User: The target is a bacterial response regulator, or possibly one domain of it, and the binder is a 64-residue minibinder.

Target sequence: MADKKILVVDDEVHIRMLYQEELETEGYTVALSDGREPILDVIDREKPLAVVLDIKLGTDLSGLDLLQQIRTREKTLPVILSTAYDSFQHDLKSIAADFYVVKSVDLSELKTKVALAVERAKAFVA

Starting binder: MNAYMRVNRPVAEELTREAERQAGRGAPQARLQRAHVERAKRKGYSMSEVMVLASLFRRIMAAQ

In silico complex, binder last:
């Protein structure tokens, strides 16, 4: 289980800590980023199996911009977009993501999408 | 803990007691959770903070 590393990218410390705790309870190893470090550098260092990526990062670059950067190099790395707003689900840039989660007090959808992302990542090595 | 954590177990426990007073002792957990969330929002906690408080509420209830 230690080899199932999920990268959580969110500028809010409360969300990073909450997602880390919840995903670790599910047996994942979790790496954190606040979105300020270049995303491909973080991916190279952490080598995650999947990425949970907040759309609104409080910087000049959004999570959709980071997703585009990821896709310049990582064609199959699963990306789960996480957002406070369900309206971003229809943004054309979000099409490059594998899954979409609206932030909620109920974390079951996040856990389900992370599990699906991990299964998809394993399928690509077959 | 760090200086950015203004939502924690003691805060969630107080909100749980307030939710119990509002919804009644013995109210179903789903109703208590909704009251807990509503009260946190009224106190001005952000959505991210409300999510943390709701997670703590579920742990408090599971320990009972």
């Amino acid at each position: 289980m230690a080899d199932k590393k999920i990268l959580v990218v969110d500028d809010e410390v409360h969300i990073r800590m909450l997602y880390q705790e919840e995903l670790e309870t599910e047996g994942y190893t979790v790496a954190l980023s606040d979105g300020r470090e270049p995303i491909l550098d973080v991916i190279d260092r952490e080598k995650p199996l999947a990425v949970v990526l907040d759309i609104k990062l409080g910087t000049d670059l959004s999570g959709l911009d980071l997703l585009q950067q990821i896709r310049t190099r990582e064609k199959t790395l699963p990306v789960i977009l996480s957002t406070a707003y369900d309206s971003f689900q229809h943004d054309l840039k979000s099409i490059a993501a594998d899954f979409y989660v609206v932030k909620s007090v109920d974390l079951s959808e996040l856990k389900t999408k992370v599990a699906l992302a991990v299964e998809r990542a394993k399928a690509f090595v077959a | 803990m760090n200086a950015y954590m203004r939502v924690n177990r003691p805060v969630a426990e107080e909100l749980t007691r307030e939710a119990e007073r509002q919804a009644g002792r013995g109210a179903p957990q789903a109703r208590l959770q909704r009251a807990h969330v509503e009260r946190a929002k009224r106190k001005g906690y952000s959505m991210s903070e409300v999510m943390v408080l709701a997670s703590l509420f579920r742990r408090i209830m599971a320990a009972q």

Where do they meet?

Model: The site combines a helical stretch of the target, including H14, I15, M17, L18, Y19, E21 and E22, with a loop carrying K103, S104 and V105. All structures and binding outcomes here are computed, not measured.

The binder mainly uses helix 3. Its M47, S48, E49, M51, V52 and A54 rest against the target, while S55, R58 and R59 make polar contacts. From helix 1, binder M5 touches target H14 and M17. This design is the first template, and any mutant predicted to bind better replaces it.

User: What happens to affinity when V52N and R58M are introduced?

Model: Predicted affinity falls. In the template, V52 lies against target H14 and L18, and R58 hydrogen-bonds to the backbone of target V105. Asparagine brings a polar amide to a greasy contact, and methionine's side chain cannot donate that bond. The mutant has no reliable placement, and either edit could be responsible.

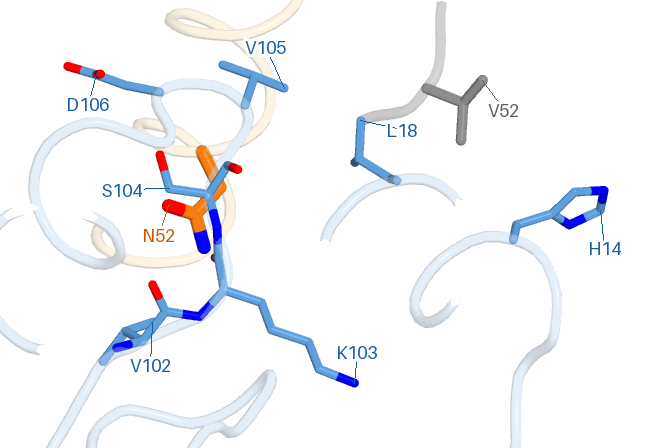
V52N overlaid on the template's position, with the old side chain gray, the new one orange, and target residues including H14, L18 and V105 blue. The close-ups each come from a single predicted structure, whose polar contacts are dashed; the text goes by what most predictions agree on, which may be fewer bonds.

User: Characterise the binding outcome of A23V with K41E.

Model: Improved binding is predicted. Neither position 23 in helix 1 nor position 41 in helix 2 keeps contact with the target, before or after. The differences appear at the binder's N-terminus: the backbones of M1 and N2 gain hydrogen bonds to target E21, and N2 gains one to the backbone of target M17, while M5 leaves target H14. The effect is presumably indirect and cannot be assigned to either edit alone. Both enter the template.

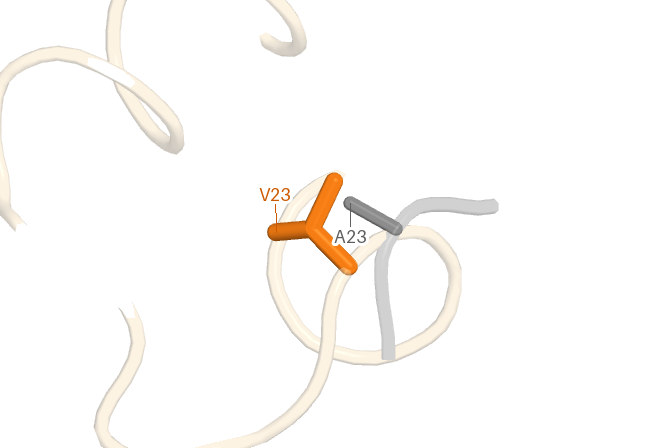
A23V, with no target residue near enough to draw.

User: With M51Y, is binding tightened or loosened?

Model: Greatly loosened, by the look of the prediction. Binder M51 reaches from helix 3 between I15 and L18 of the target helix and K103, S104 and V105 of the target loop. With tyrosine, no convincing complex emerges. A flexible methionine can probably follow the shape of this pocket where a rigid, hydroxyl-tipped ring cannot.

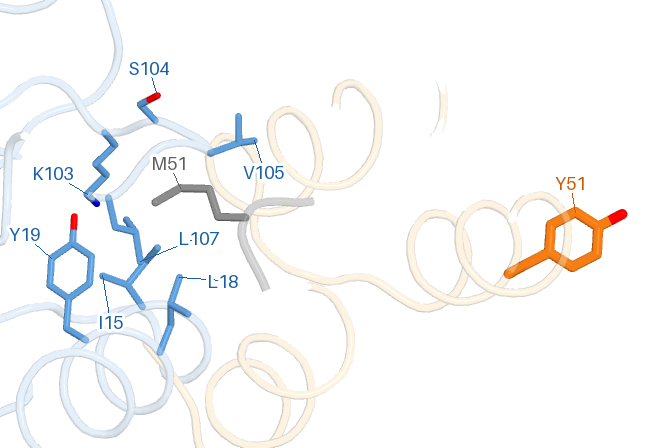
M51Y overlaid on the template's position, among target I15, L18, Y19 and K103 to V105.

User: What do M51Q and R58S do to affinity?

Model: Computed affinity falls sharply, and the binder's position becomes uncertain. Glutamine is about as long as methionine but would put an amide beside target I15, L18 and V105. Serine is probably too short to replace the bond from binder R58 to the target V105 backbone. The two possible costs cannot be separated.

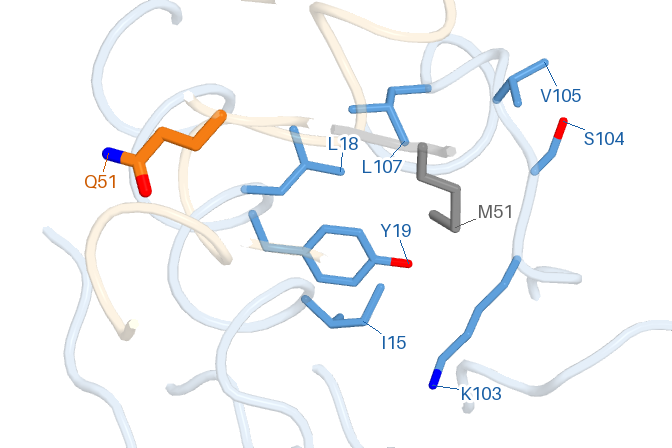
M51Q superimposed on the template, near target I15, L18, Y19 and V105.

User: How would you characterise binding with V52L and R59G?

Model: It is predicted to be severely impaired. In the template's helix 3, V52 meets target H14 and L18, and R59 forms salt bridges with target E21 and E22. The mutant finds no dependable binding position. Leucine may crowd the first contact, while glycine removes the positive charge and tends to destabilise helices. Either or both could matter.

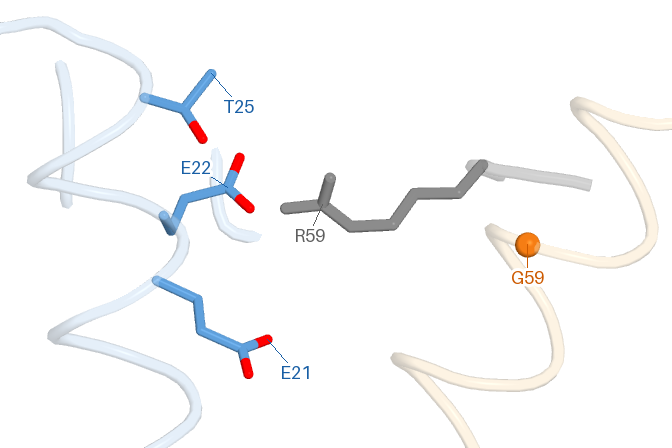
R59G with target E21, E22 and T25.

User: Does M47Q tighten or loosen binding?

Model: It tightens it, according to the prediction. Binder M47 in helix 3 rests on target K103, whereas glutamine only grazes target K103 and A84. Elsewhere, binder M5 gains contact with target L18, and binder R59 gains a hydrogen bond to target T25. Binder M1 trades its backbone hydrogen bond to target E21 for packing against that residue. A polar side chain may suit this edge of the site and let the binder settle differently. M47Q is carried forward.

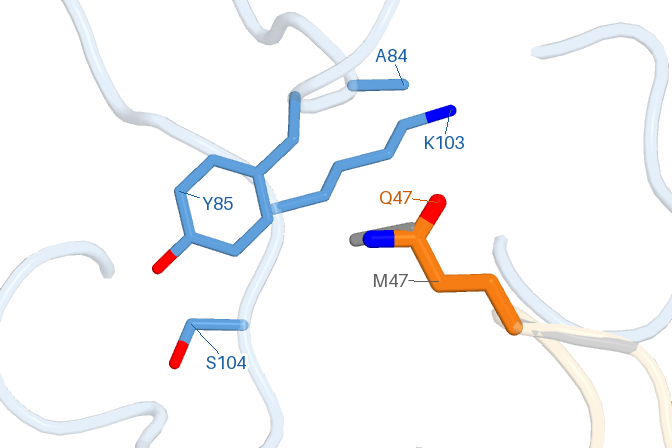
M47Q with target A84, Y85, K103 and S104.

User: What happens to affinity with Q22E?

Model: Predicted affinity drops steeply. Position 22 in binder helix 1 has no lasting target contact as either residue. Yet binder M1 comes off target E21, and binder N2 loses its hydrogen bonds to target M17 and E21, although binder M5 gains contact with target H14 and M17. The weakened N-terminal attachment may account for the drop, but the contacts do not show how the added charge causes it.

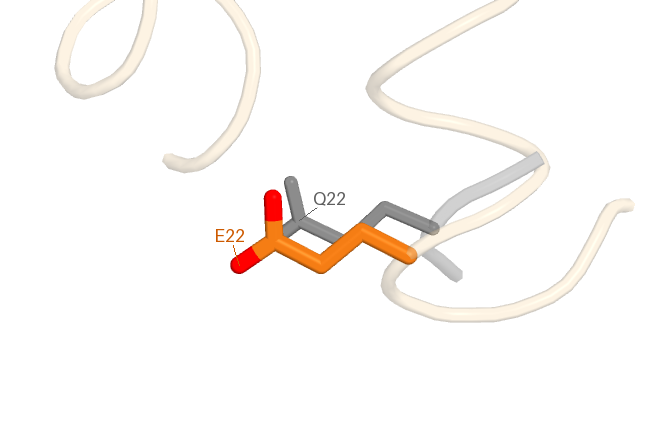
Q22E, with no target residue within drawing range.

User: Characterise the outcome of N2W together with V50E.

Model: Modelled binding is badly impaired. N2, in the binder's N-terminal loop, hydrogen-bonds to target M17 and E21, and V50 in helix 3 just brushes target V105. Tryptophan replaces a small amide with a bulky ring, and glutamate adds charge near a nonpolar side chain. The mutant cannot be placed reliably, and neither edit is isolated.

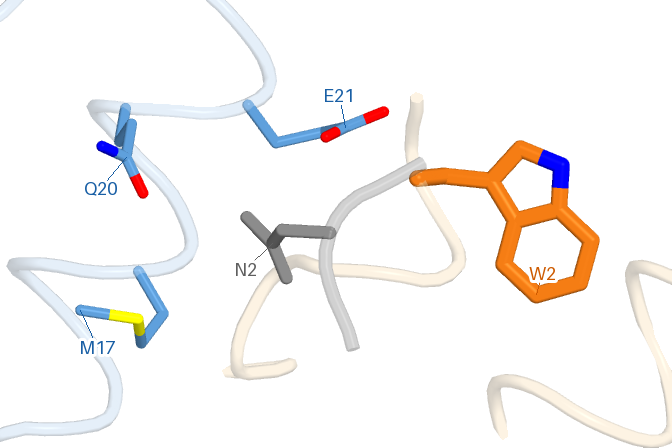
N2W overlaid on the template's position, beside target M17, Q20 and E21.

User: With V23F, is binding tighter or looser?

Model: Much looser, going by the prediction. Binder V23 in helix 1 has no persistent target contact, so no lost interaction explains why the mutant lacks a clear binding position. Since both alanine and valine are accommodated here, the larger ring may disturb the binder's own packing.

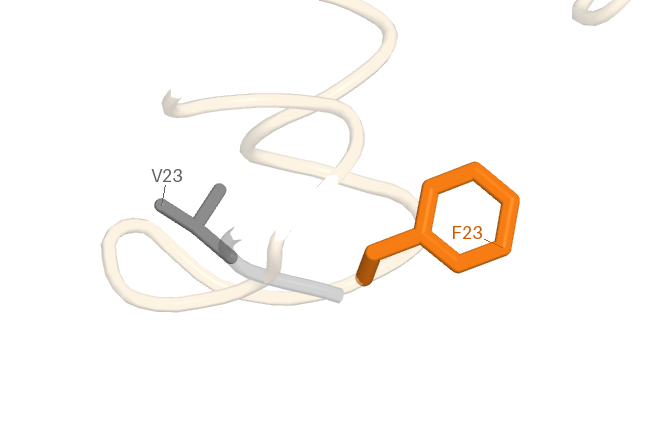
V23F superimposed on the template, with no target residue close enough to show.

User: How does affinity respond to M5K and S55H?

Model: It is predicted to fall a long way. Binder M5 in helix 1 lies against target L18 and E21, and binder S55 in helix 3 hydrogen-bonds to target E22. No trustworthy arrangement emerges for the mutant. Lysine might be a poor partner for the leucine despite the nearby acids, and histidine may be too large for the serine's place.

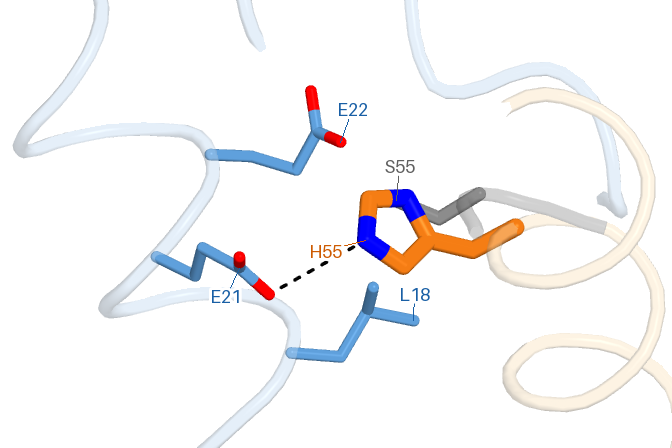
S55H with target L18, E21 and E22.

User: What is the binding outcome of Y4S?

Model: Strongly impaired binding is predicted. In this template, Y4 in helix 1 hydrogen-bonds to target H14 and lies against both H14 and target M17. With serine, the binder has no settled position. Serine keeps a hydroxyl but lacks the ring, which suggests that tyrosine's reach and broad surface matter.

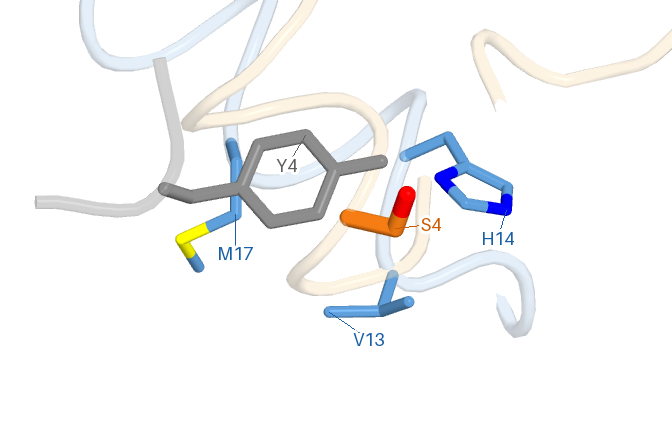
Y4S overlaid on the template's position, near target V13, H14 and M17.

User: On the template that now carries Q47, does M51Y tighten or loosen binding?

Model: It again loosens predicted binding greatly. Binder M51 still sits between target I15, L18 and the loop from K103 to V105, and the tyrosine mutant again has no reliable placement. The edit one helical turn away apparently does nothing to accommodate the ring.

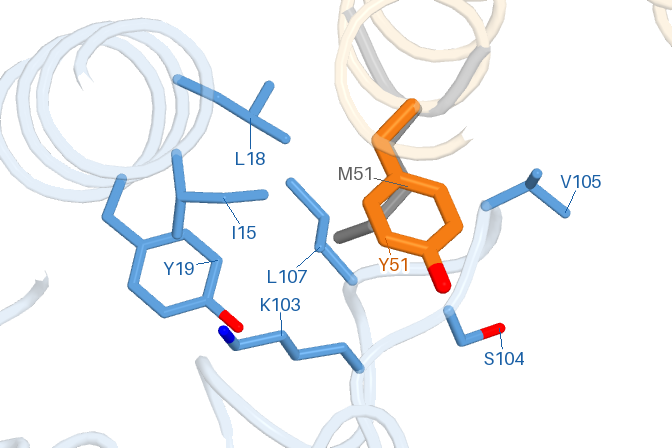
M51Y among target I15, L18, Y19, V105 and L107.

User: What happens to affinity when M1K is introduced?

Model: Computed affinity falls heavily. M1, at the tip of the binder's N-terminal loop, leans on target E21. Lysine might seem a natural partner for glutamate, but the mutant gives no well-defined complex. Methionine may be covering the nonpolar stem of that glutamate, a role an exposed charge pair need not replace.

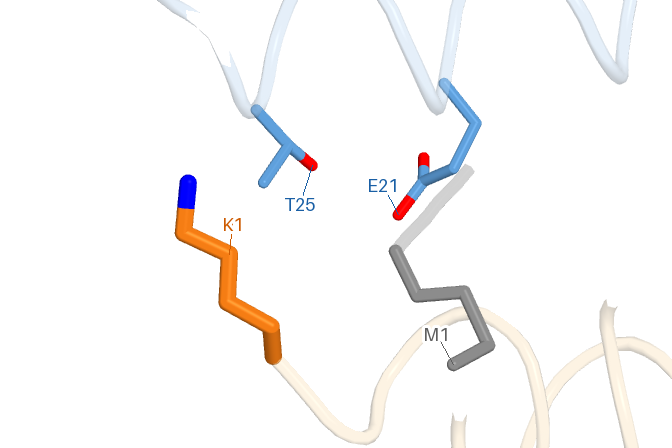
M1K superimposed on the template, with target E21 and T25.

User: Characterise binding when M1K is combined with Y4E.

Model: It is severely impaired in the prediction, with the binder's position unresolved. The edits remove the methionine against target E21 and the ring against target H14 and M17. M1K alone already causes a large predicted loss, so this says little about glutamate at binder position 4.

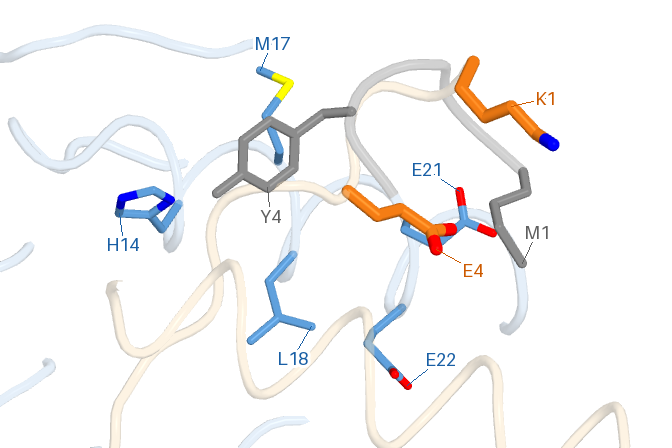
Y4E and M1K overlaid on the template's position, with target H14, M17, L18, E21 and E22.

User: With V7A, is binding tightened or loosened?

Model: Tightened, by the look of the modelling. Neither valine nor alanine at this helix 1 position holds a target contact, and no contacts are gained or lost elsewhere, so the interface offers no explanation. Alanine generally favors helices more than valine does, and might steady the segment carrying binder Y4 and M5. V7A joins the template.

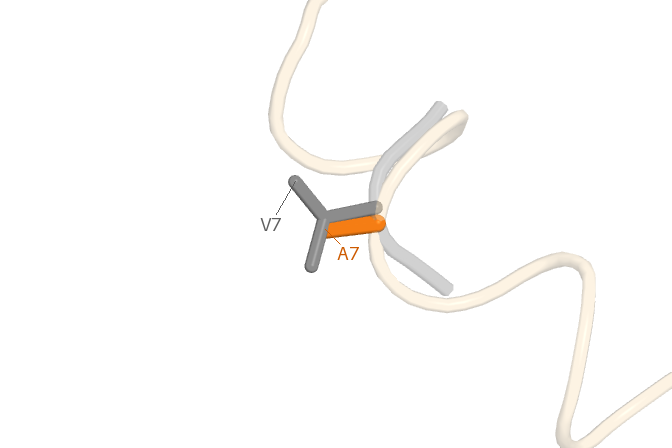
V7A, with no target residue near enough to appear.

User: With A7 in place, what does V23F do to affinity?

Model: Predicted affinity again falls sharply. Binder V23 still makes no regular contact with the target, and phenylalanine again leaves the complex ill-defined. If the ring crowds the binder's fold, shrinking position 7 does not relieve it.

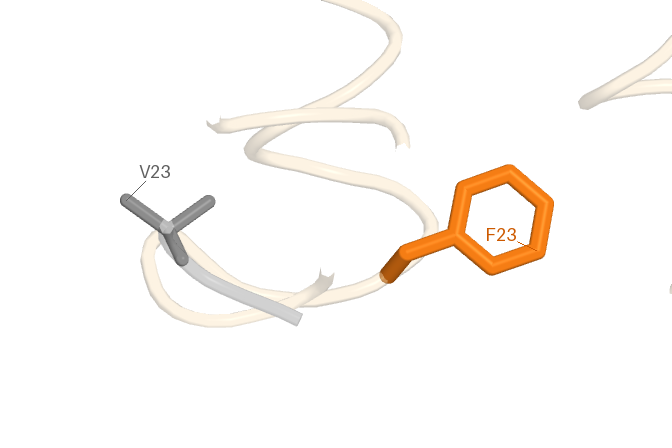
V23F overlaid on the template's position, with no target residue in drawing range.

User: Characterise the binding outcome of V52A.

Model: Greatly impaired binding is expected. Binder V52 in helix 3 fits against target H14 and L18, and alanine, which gives no dependable placement, is probably too small to fill that space. This edit isolates the position. Mutants containing asparagine or leucine here also fare worse, consistent with a need for valine's size and shape, though each carries a second edit.

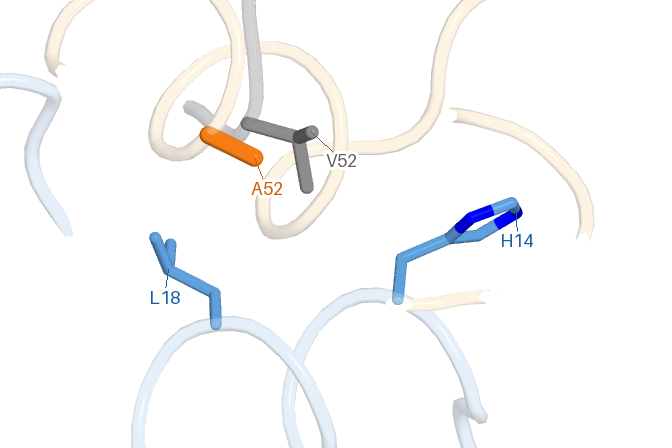
V52A superimposed on the template, against target H14 and L18.

User: Do N2S and M51V tighten or loosen binding?

Model: They loosen predicted binding by a wide margin, leaving no clear bound arrangement. Binder N2 hydrogen-bonds to the target M17 backbone and, through both backbone and side chain, to target E21. Serine may be too short to maintain that network. Valine likewise lacks the reach of binder M51 between the target's helix and loop. Each edit's share is unknown.

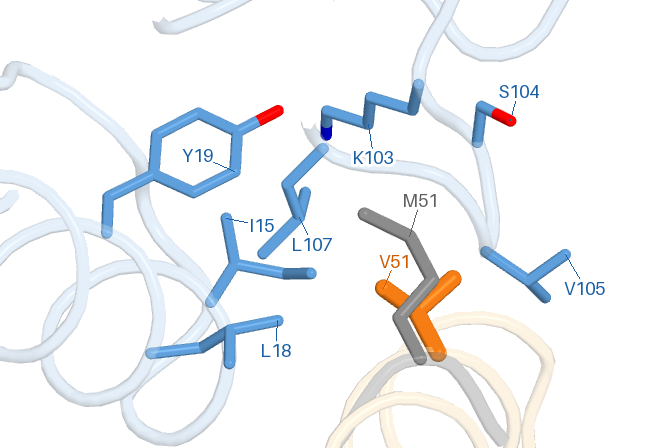
M51V with target I15, L18, Y19 and K103 to V105.

User: What happens to affinity with M1R and R58V?

Model: Modelled affinity falls steeply. Binder M1 touches target E21 and binder R58 bonds to the target V105 backbone, but neither replacement keeps a stable contact. Hydrogen bonds from the binder N2 backbone to target E21 and from binder S48 to target E12 also disappear. The disturbance seems to spread beyond the edited positions, though it cannot be traced to one edit.

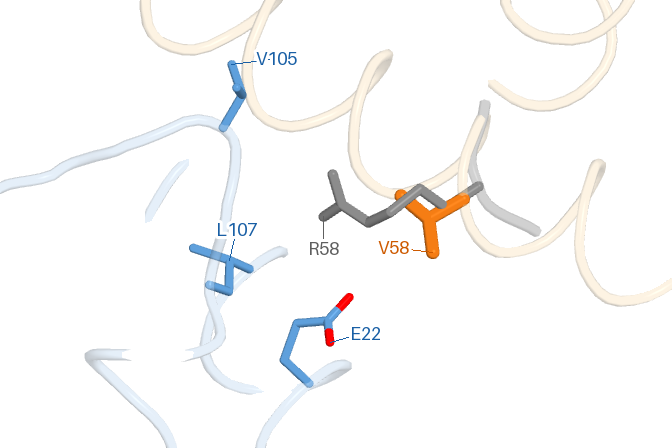
R58V with target E22, V105 and L107.

User: Which design comes out best overall?

Model: The template carrying V7A, A23V, K41E and M47Q. It is predicted to bind far better than the starting design, and its interface is modelled with confidence.

Final binder: MNAYMRANRPVAEELTREAERQVGRGAPQARLQRAHVERAERKGYSQSEVMVLASLFRRIMAAQ

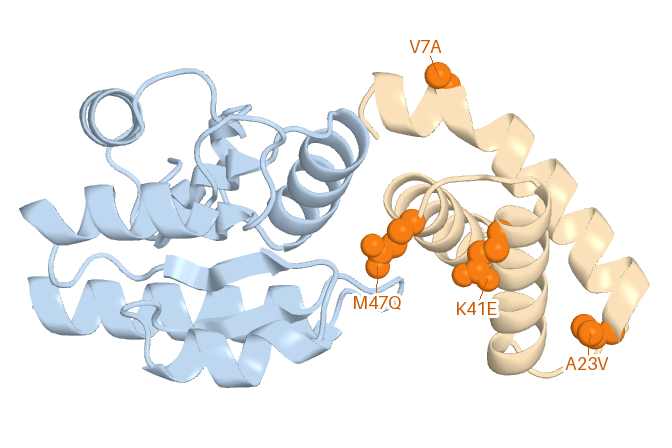
The whole final complex, with the target pale blue, the binder pale orange and side chains that differ from the start as orange spheres.

User: What does this target want from a binder?

Model: The predictions favor a closely fitted nonpolar centre on helix 3: a long, flexible methionine at 51 between target I15, L18 and the K103 to V105 loop, and a valine at 52 against target H14 and L18. They also favor an attached N-terminus, with methionine at 1 on target E21 and tyrosine at 4 on target H14 and M17. Single edits support each of these choices.

Around them, the favored design pairs binder N2 with target M17 and E21, binder M5 with target L18, binder S55 with target E22, binder R58 with the target V105 backbone, and binder R59 with target E21. These positions are edited only in pairs, so their individual importance is less certain. The hydrogen bond from binder S48 to target E12 is never tested directly.

The predictions argue against a tyrosine ring at 51, shrinking 4 or 52, or putting lysine at 1 simply because an acid is nearby. They also disfavor glutamate at 22 and phenylalanine at 23, although both positions lie away from the target. The predicted gains come from modest edits at the rim or outside the interface that leave the central side chains intact.